# Reshaping a minibinder against proteasome assembly chaperone 3

The target is proteasome assembly chaperone 3 from Clupeocephala: MRDTAREFRSVTERQSRPNQSVPQSGKSSFPVLCSMQGLTMSTAQPMIKSRQAEKEINGIRTQVVCTEFNNYILVVLTQYGKMGSLVSITADSTSSDVSTPMFSTKVLMGKDEPLTHVCAKNLATRVSQEAGNRPVLLGLALKDTSIEAVKLMRDLITSCQVW

The starting design is a 64-residue minibinder: DFYDDVNLSEEEEKLLFGAMGVSKEEVKFIAKEISKGSGLSEKEIYKHLLRMFLRMVKSYNANQ

Folding the sequences together gives this model.
Amino acid sequence: MRDTAREFRSVTERQSRPNQSVPQSGKSSFPVLCSMQGLTMSTAQPMIKSRQAEKEINGIRTQVVCTEFNNYILVVLTQYGKMGSLVSITADSTSSDVSTPMFSTKVLMGKDEPLTHVCAKNLATRVSQEAGNRPVLLGLALKDTSIEAVKLMRDLITSCQVW
Amino acid sequence: DFYDDVNLSEEEEKLLFGAMGVSKEEVKFIAKEISKGSGLSEKEIYKHLLRMFLRMVKSYNANQ
Repeated sequence: MRDTAREFRSVTERQSRPNQSVPQSGKSSFPVLCSMQGLTMSTAQPMIKSRQAEKEINGIRTQVVCTEFNNYILVVLTQYGKMGSLVSITADSTSSDVSTPMFSTKVLMGKDEPLTHVCAKNLATRVSQEAGNRPVLLGLALKDTSIEAVKLMRDLITSCQVW
Repeated sequence: DFYDDVNLSEEEEKLLFGAMGVSKEEVKFIAKEISKGSGLSEKEIYKHLLRMFLRMVKSYNANQ
């Protein structure tokens, strides 16, 4: 996701910030000289990491994009080329340390059906847990909600891990 | 309107908002929600989301 990361590096802002000596990826050859400038990912600005994958699951094209933010993990998982419903998955903090935190789901936009919540929990709980219990924003547009398909979709999401 | 500063052509906007089934208001809602505590401005997040959705749509259409 080069484009995305590049857009969010805030390289434009005060690019004159002198954190320059920290290009990590070793692409220092090009603009790095003068305008790399903004690649201060080491100090101030969070870098936006994003990955995308596609796979045919039970004969249906399935796309996923995962993007990490400081406060959320955004996941869009679609079998229609559309965002679908937007669901928030949040770890409950009511009892501090049950070894297995409970998760709540809330549909913020789009169709709100029991199956929406079931699928969202199955797809996003592990993401939230692995991301330090950050809430997950999940765009979800599925044709196939079978147990087998959901398992394969979880694997696809894992292949796009950015947390 | 700062949302008009996004660098998308009219064709890209039609494709994104027409085919992707996501409205401009929905993308703004997502960007605003994330901007609360992400350390990024709503505008920066909005631009990222538009490009992300556009890539998804283009990829989907190219293989269909």

The binder's second helix lies against target Met83, Leu86, Leu108, Met109 and Leu137, and the following loop passes target Phe69, Asn70 and Asn71. Its third helix crosses the target's strands at Val65, Leu74 and Val76, ending near target Tyr80. Every structure here, and every gain, loss or tie, comes from computation rather than measurement. All mutations are in the binder, each mutant being built from and compared with the running best.

## Mutant 1

Does changing isoleucine 34 to tyrosine, arginine 55 to leucine and methionine 56 to isoleucine compromise recognition of the target?

Result: Yes, predicted recognition is severely compromised, and no reliable placement emerges. Binder Ile34 originally rests on target Phe69 and Leu137, and binder Met56 on target Val65 and Val76. Bulkier or branched replacements may fit these greasy patches poorly.

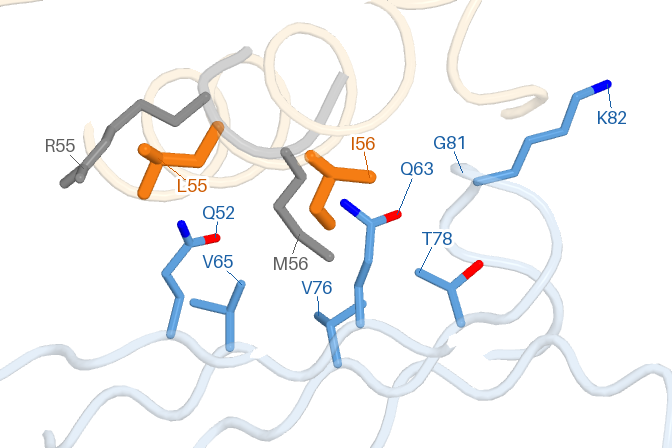
Methionine 56 to isoleucine and arginine 55 to leucine near target Gln52, Val65 and Val76, with old side chains gray, new ones orange and target residues blue. In every panel, a dashed line is a polar contact in that particular model; the text follows the consensus of the predictions, so the two can differ.

## Mutant 2

Will the target be bound less tightly after changing leucine 40 to isoleucine, isoleucine 45 to methionine and tyrosine 60 to leucine?

Result: Yes, far less tightly, the prediction says, with no dependable pose. The first two positions normally meet target Phe69, and the third covers target Tyr80 and Gly81. Staying hydrophobic is apparently not enough.

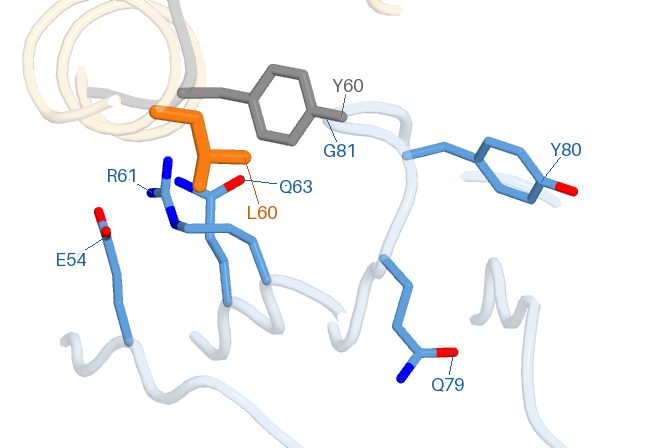
Tyrosine 60 to leucine, overlaid on the earlier pose, near target Gln63, Tyr80 and Gly81.

## Mutant 3

Could changing phenylalanine 29 to tyrosine, isoleucine 45 to valine and leucine 49 to alanine give the binder a tighter hold?

Result: No, a looser hold is predicted. Binder positions 29 and 45 keep their partners, but position 49 loses its faint touch on target Leu74 and the binder shifts. The two smaller side chains may leave gaps.

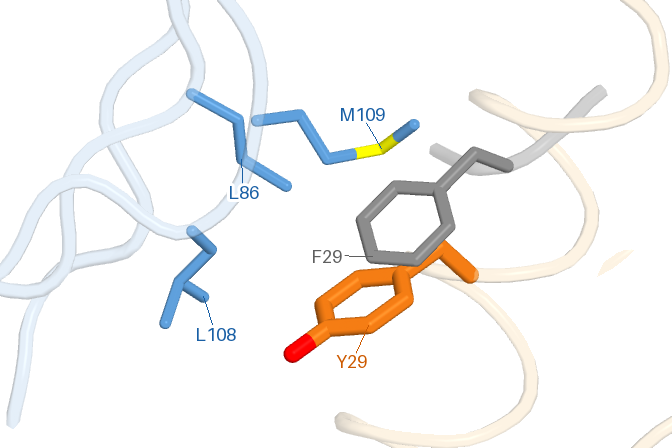
Phenylalanine 29 to tyrosine beside target Leu86, Leu108 and Met109.

## Mutant 4

If the binder carried isoleucine 45 to leucine, histidine 48 to alanine and serine 59 to asparagine, would binding get stronger?

Result: No, it is expected to weaken sharply. Binder Leu45 still meets target Phe69, but Ala48 gives up histidine's contacts with target Ile48 and Thr67. Binder Asn59 lacks serine's hydrogen bond to target Glu54. Either loss could matter.

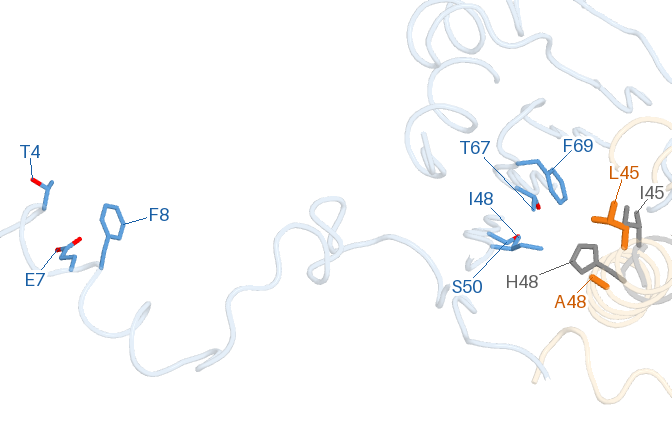
Histidine 48 to alanine and isoleucine 45 to leucine near target Ile48, Thr67 and Phe69.

## Mutant 5

Does changing isoleucine 30 to valine, serine 38 to glutamine and tyrosine 60 to methionine compromise recognition?

Result: Yes, modelled recognition suffers. Binder Met60 adds target Arg61 and Gln79, and binder Gln38 adds target Phe69. However, the shorter Val30 loses target Met83, and binder Leu40 leaves target Phe69. New contacts do not guarantee a better fit.

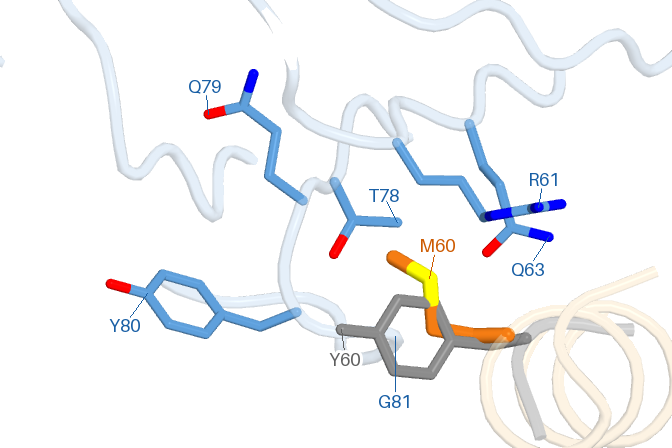
Tyrosine 60 to methionine among target Arg61, Gln79 and Tyr80.

## Mutant 6

Will the target be bound less tightly after changing leucine 40 to methionine?

Result: No, about equally tightly in the prediction. This flexible loop side chain keeps target Ile48 and trades target Phe69 for Pro46, seemingly an even hydrophobic exchange. Binder Glu33 also releases target Tyr72, without an overall penalty.

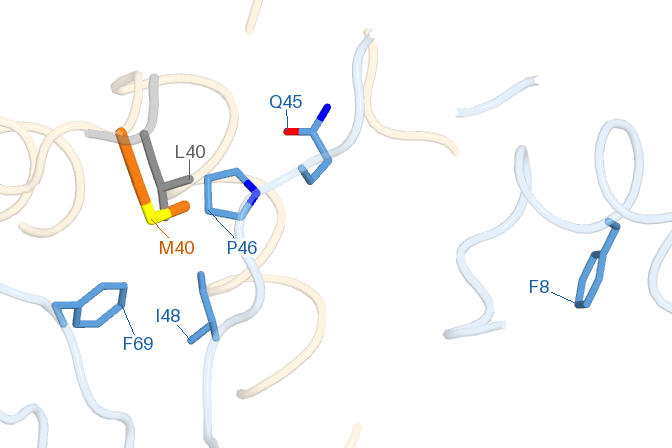
Leucine 40 to methionine near target Pro46, Ile48 and Phe69.

## Mutant 7

Could changing phenylalanine 29 to asparagine, glycine 37 to alanine and asparagine 63 to serine tighten the hold?

Result: No, the computed hold is much looser. Binder Ala37 and Ser63 make hydrogen bonds to target Asn71 and Arg61, respectively. But small, polar Asn29 abandons the greasy patch of target Leu86, Leu108 and Met109, a plausible cause.

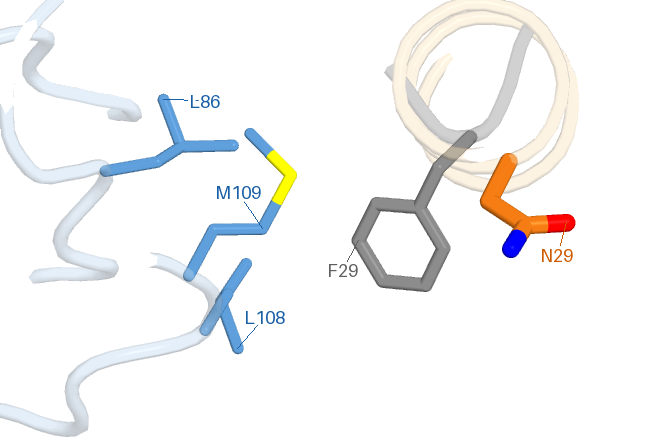
Phenylalanine 29 to asparagine beside target Leu86, Leu108 and Met109.

## Mutant 8

If the binder carried only phenylalanine 29 to tyrosine, would binding get stronger?

Result: No, predicted binding stays about the same. The ring still covers target Leu86, Leu108 and Met109. This suggests that mutant 3's decline involves its other mutations.

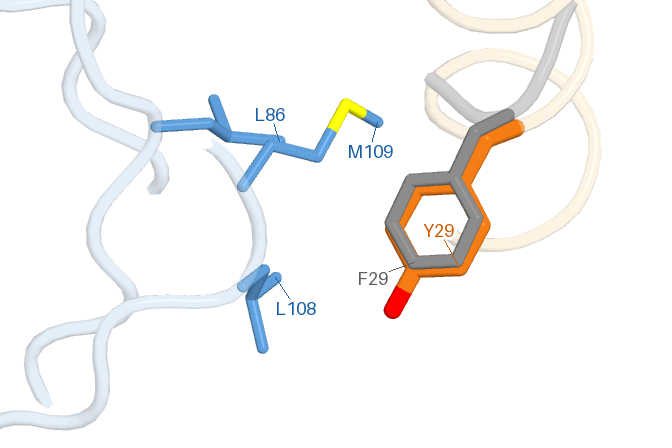
Phenylalanine 29 to tyrosine against target Leu86, Leu108 and Met109.

## Mutant 9

Does changing leucine 40 to aspartate, leucine 49 to methionine and methionine 56 to glutamate compromise recognition?

Result: Yes, predicted recognition falls steeply, leaving no trustworthy pose. Acids replace side chains that cover target Ile48, Phe69, Val65 and Val76. Burying charge against such nonpolar surfaces is probably costly.

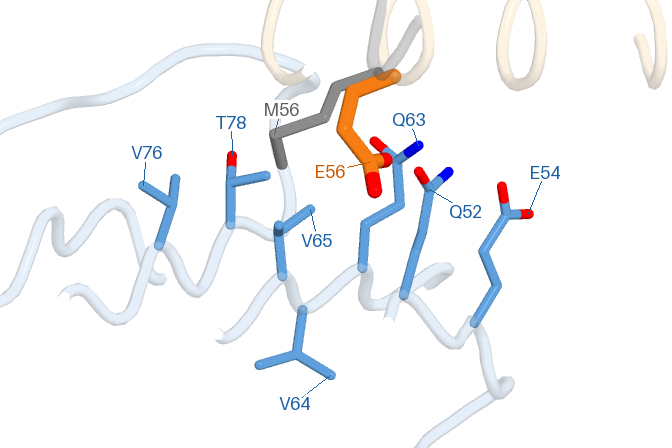
Methionine 56 to glutamate, overlaid on the earlier pose, near target Val65 and Val76.

## Mutant 10

Will the target be bound less tightly after changing phenylalanine 29 to leucine, isoleucine 34 to aspartate and isoleucine 45 to valine?

Result: Yes, much less tightly by prediction, and the placement is uncertain. Two hydrophobic side chains shrink, while binder Asp34 puts charge where isoleucine meets target Phe69 and Leu137. Their separate effects are unknown.

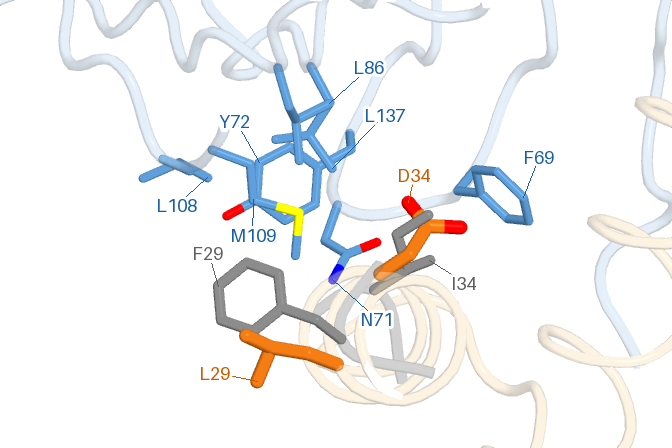
Isoleucine 34 to aspartate and phenylalanine 29 to leucine, overlaid on the earlier pose, near target Phe69, Leu108 and Leu137.

## Mutant 11

Could changing arginine 55 to isoleucine give a tighter hold?

Result: No, the modelled hold stays similar. Both side chains merely graze target Gln52, so the positive charge seems dispensable.

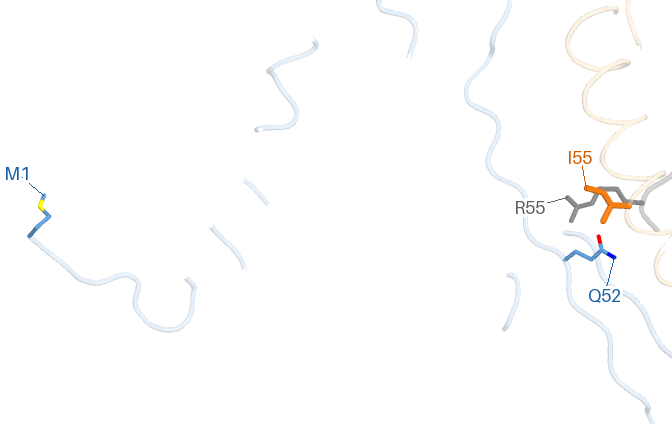
Arginine 55 to isoleucine near target Gln52.

## Mutant 12

If the binder carried isoleucine 30 to leucine, arginine 51 to lysine and serine 59 to lysine, would binding get stronger?

Result: No, it is expected to stay level. Binder Lys59 turns a hydrogen bond with target Glu54 into a salt bridge, while binder Leu30 keeps target Leu86 but loses Met83. These effects may cancel. Position 51 remains off the interface.

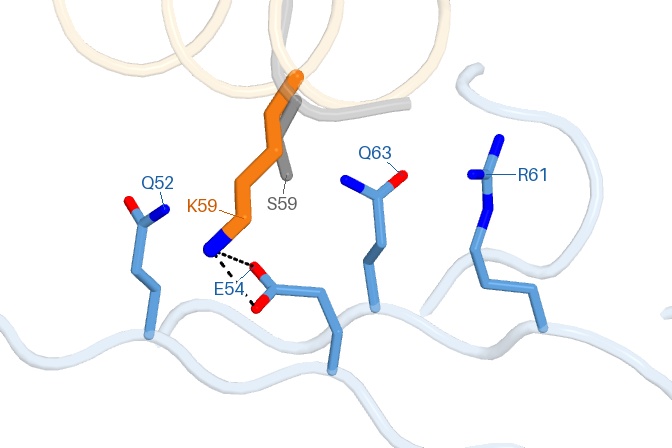
Serine 59 to lysine beside target Glu54.

## Mutant 13

Does changing isoleucine 45 to tyrosine compromise recognition?

Result: Yes, predicted recognition drops greatly. The ring reaches target Ile48 as well as Phe69, but the binder moves. Its Ser38, Leu40 and His48 lose contacts with target Asn70, Phe69 and Thr67, respectively, which suggests crowding.

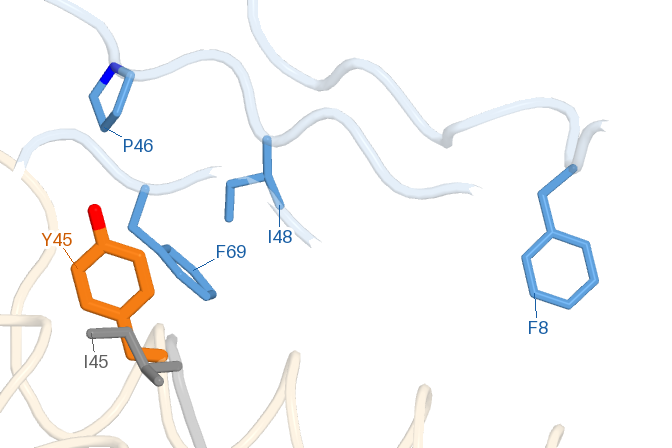
Isoleucine 45 to tyrosine near target Ile48 and Phe69.

## Mutant 14

Will the target be bound less tightly after changing tyrosine 60 to tryptophan?

Result: No, it is predicted to be bound far more tightly, and this becomes the running best. Near the third helix's end, binder Trp60 keeps target Gln63, Tyr80 and Gly81, adds Gln79 and Arg61, and makes a backbone hydrogen bond with the latter. As the pose shifts, binder Ser59 gains a hydrogen bond to target Gln63. Methionine reaches the same partners in mutant 5, so the broad, rigid ring may be what helps.

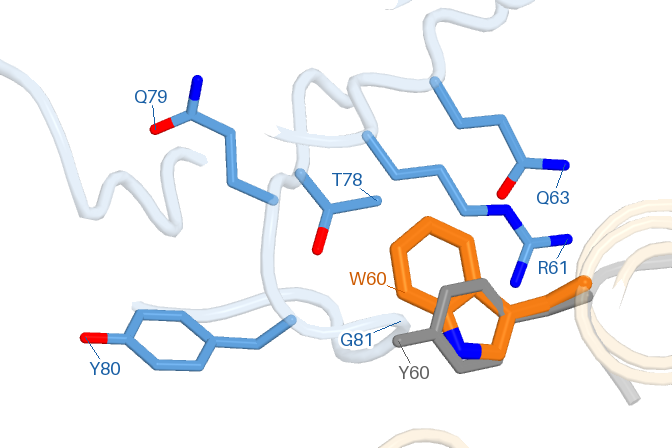
Tyrosine 60 to tryptophan, with the old binder overlaid on the new pose, among target Arg61, Gln79 and Tyr80.

## Mutant 15

Could changing phenylalanine 2 to methionine, leucine 8 to tyrosine and phenylalanine 29 to tryptophan tighten the hold?

Result: Yes, a tighter hold is predicted, and all three join Trp60 in the running best. Binder Trp29 keeps target Leu108 and Met109, binder Glu33 regains its hydrogen bond to target Tyr72, and positions 2 and 8 make no lasting contact. The larger ring may help, but no mutation can be credited alone.

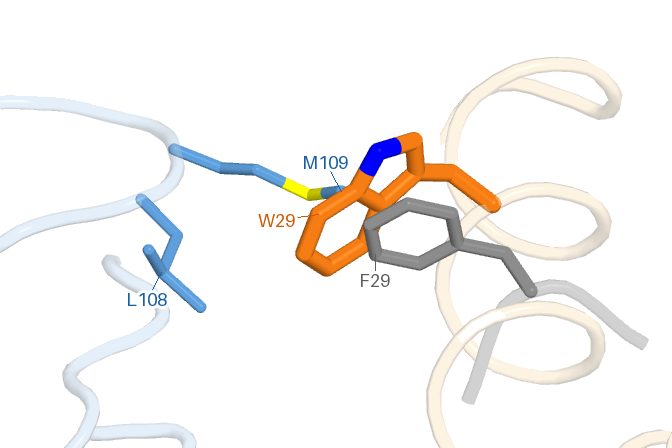
Phenylalanine 29 to tryptophan against target Leu108 and Met109.

## Mutant 16

If the binder carried isoleucine 45 to phenylalanine, would binding get stronger?

Result: No, it is predicted to weaken. Binder Phe45 still meets target Phe69, but the pose shifts, and binder Ile34 and Met56 lose backbone hydrogen bonds to target Asn71 and Gln63. As with tyrosine, a ring seems too bulky here.

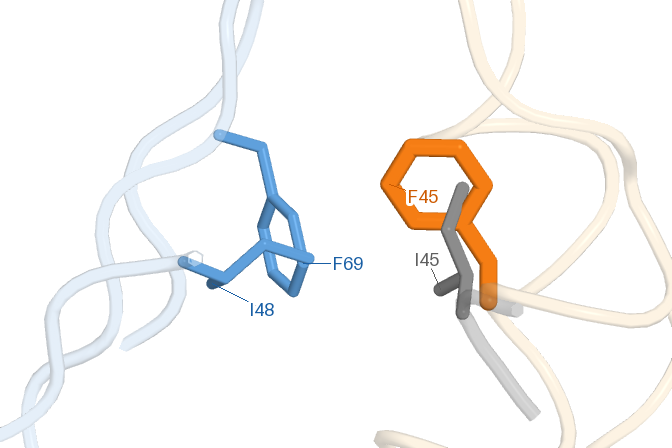
Isoleucine 45 to phenylalanine near target Ile48 and Phe69.

## Mutant 17

Does changing arginine 55 to aspartate compromise recognition?

Result: No, computed recognition is essentially unaffected. Binder Asp55 only brushes target Gln52, though binder Ser59 loses its bond to target Gln63. This peripheral position appears to tolerate either charge.

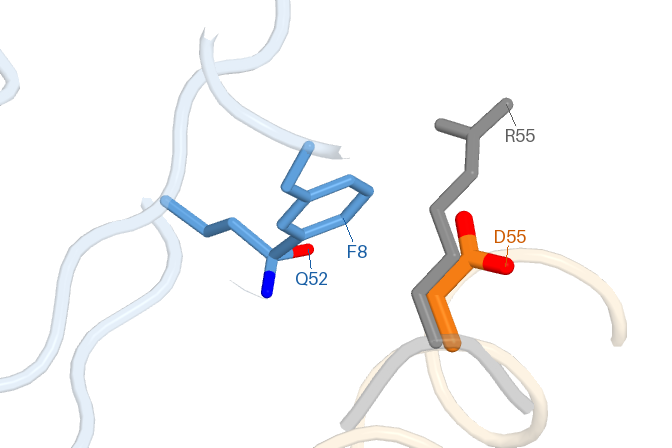
Arginine 55 to aspartate near target Gln52.

## What this target wants

The overall best is mutant 15: DMYDDVNYSEEEEKLLFGAMGVSKEEVKWIAKEISKGSGLSEKEIYKHLLRMFLRMVKSWNANQ

It carries Met2, Tyr8, Trp29 and Trp60. Its interface is modelled with confidence, and its predicted binding is far better than the starting design's.

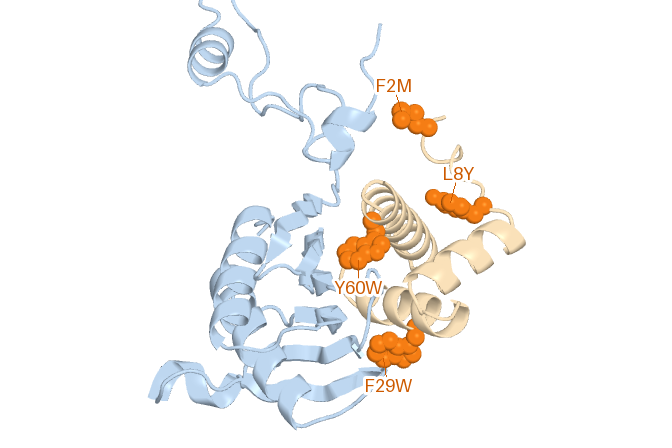
The final complex, target pale blue and binder pale orange, with side chains that differ from the start as orange spheres.

The predictions favor tryptophan at binder position 60, against target Arg61 and the Gln79–Gly81 loop, and an aromatic ring at position 29, over target Leu108 and Met109. Around target Phe69 they favor aliphatic side chains: isoleucine at binder positions 34 and 45, and leucine or methionine at 40. The best design also keeps Met52 and Met56 on the target's hydrophobic strands, His48 on target Ile48, and a hydrogen-bond donor at 59 facing target Glu54. Binder position 55 is permissive.

The predictions argue most directly against rings at binder position 45. They also disfavor acids at 34, 40 and 56 and small replacements at 29, 48 and 49, although those appear only alongside other mutations.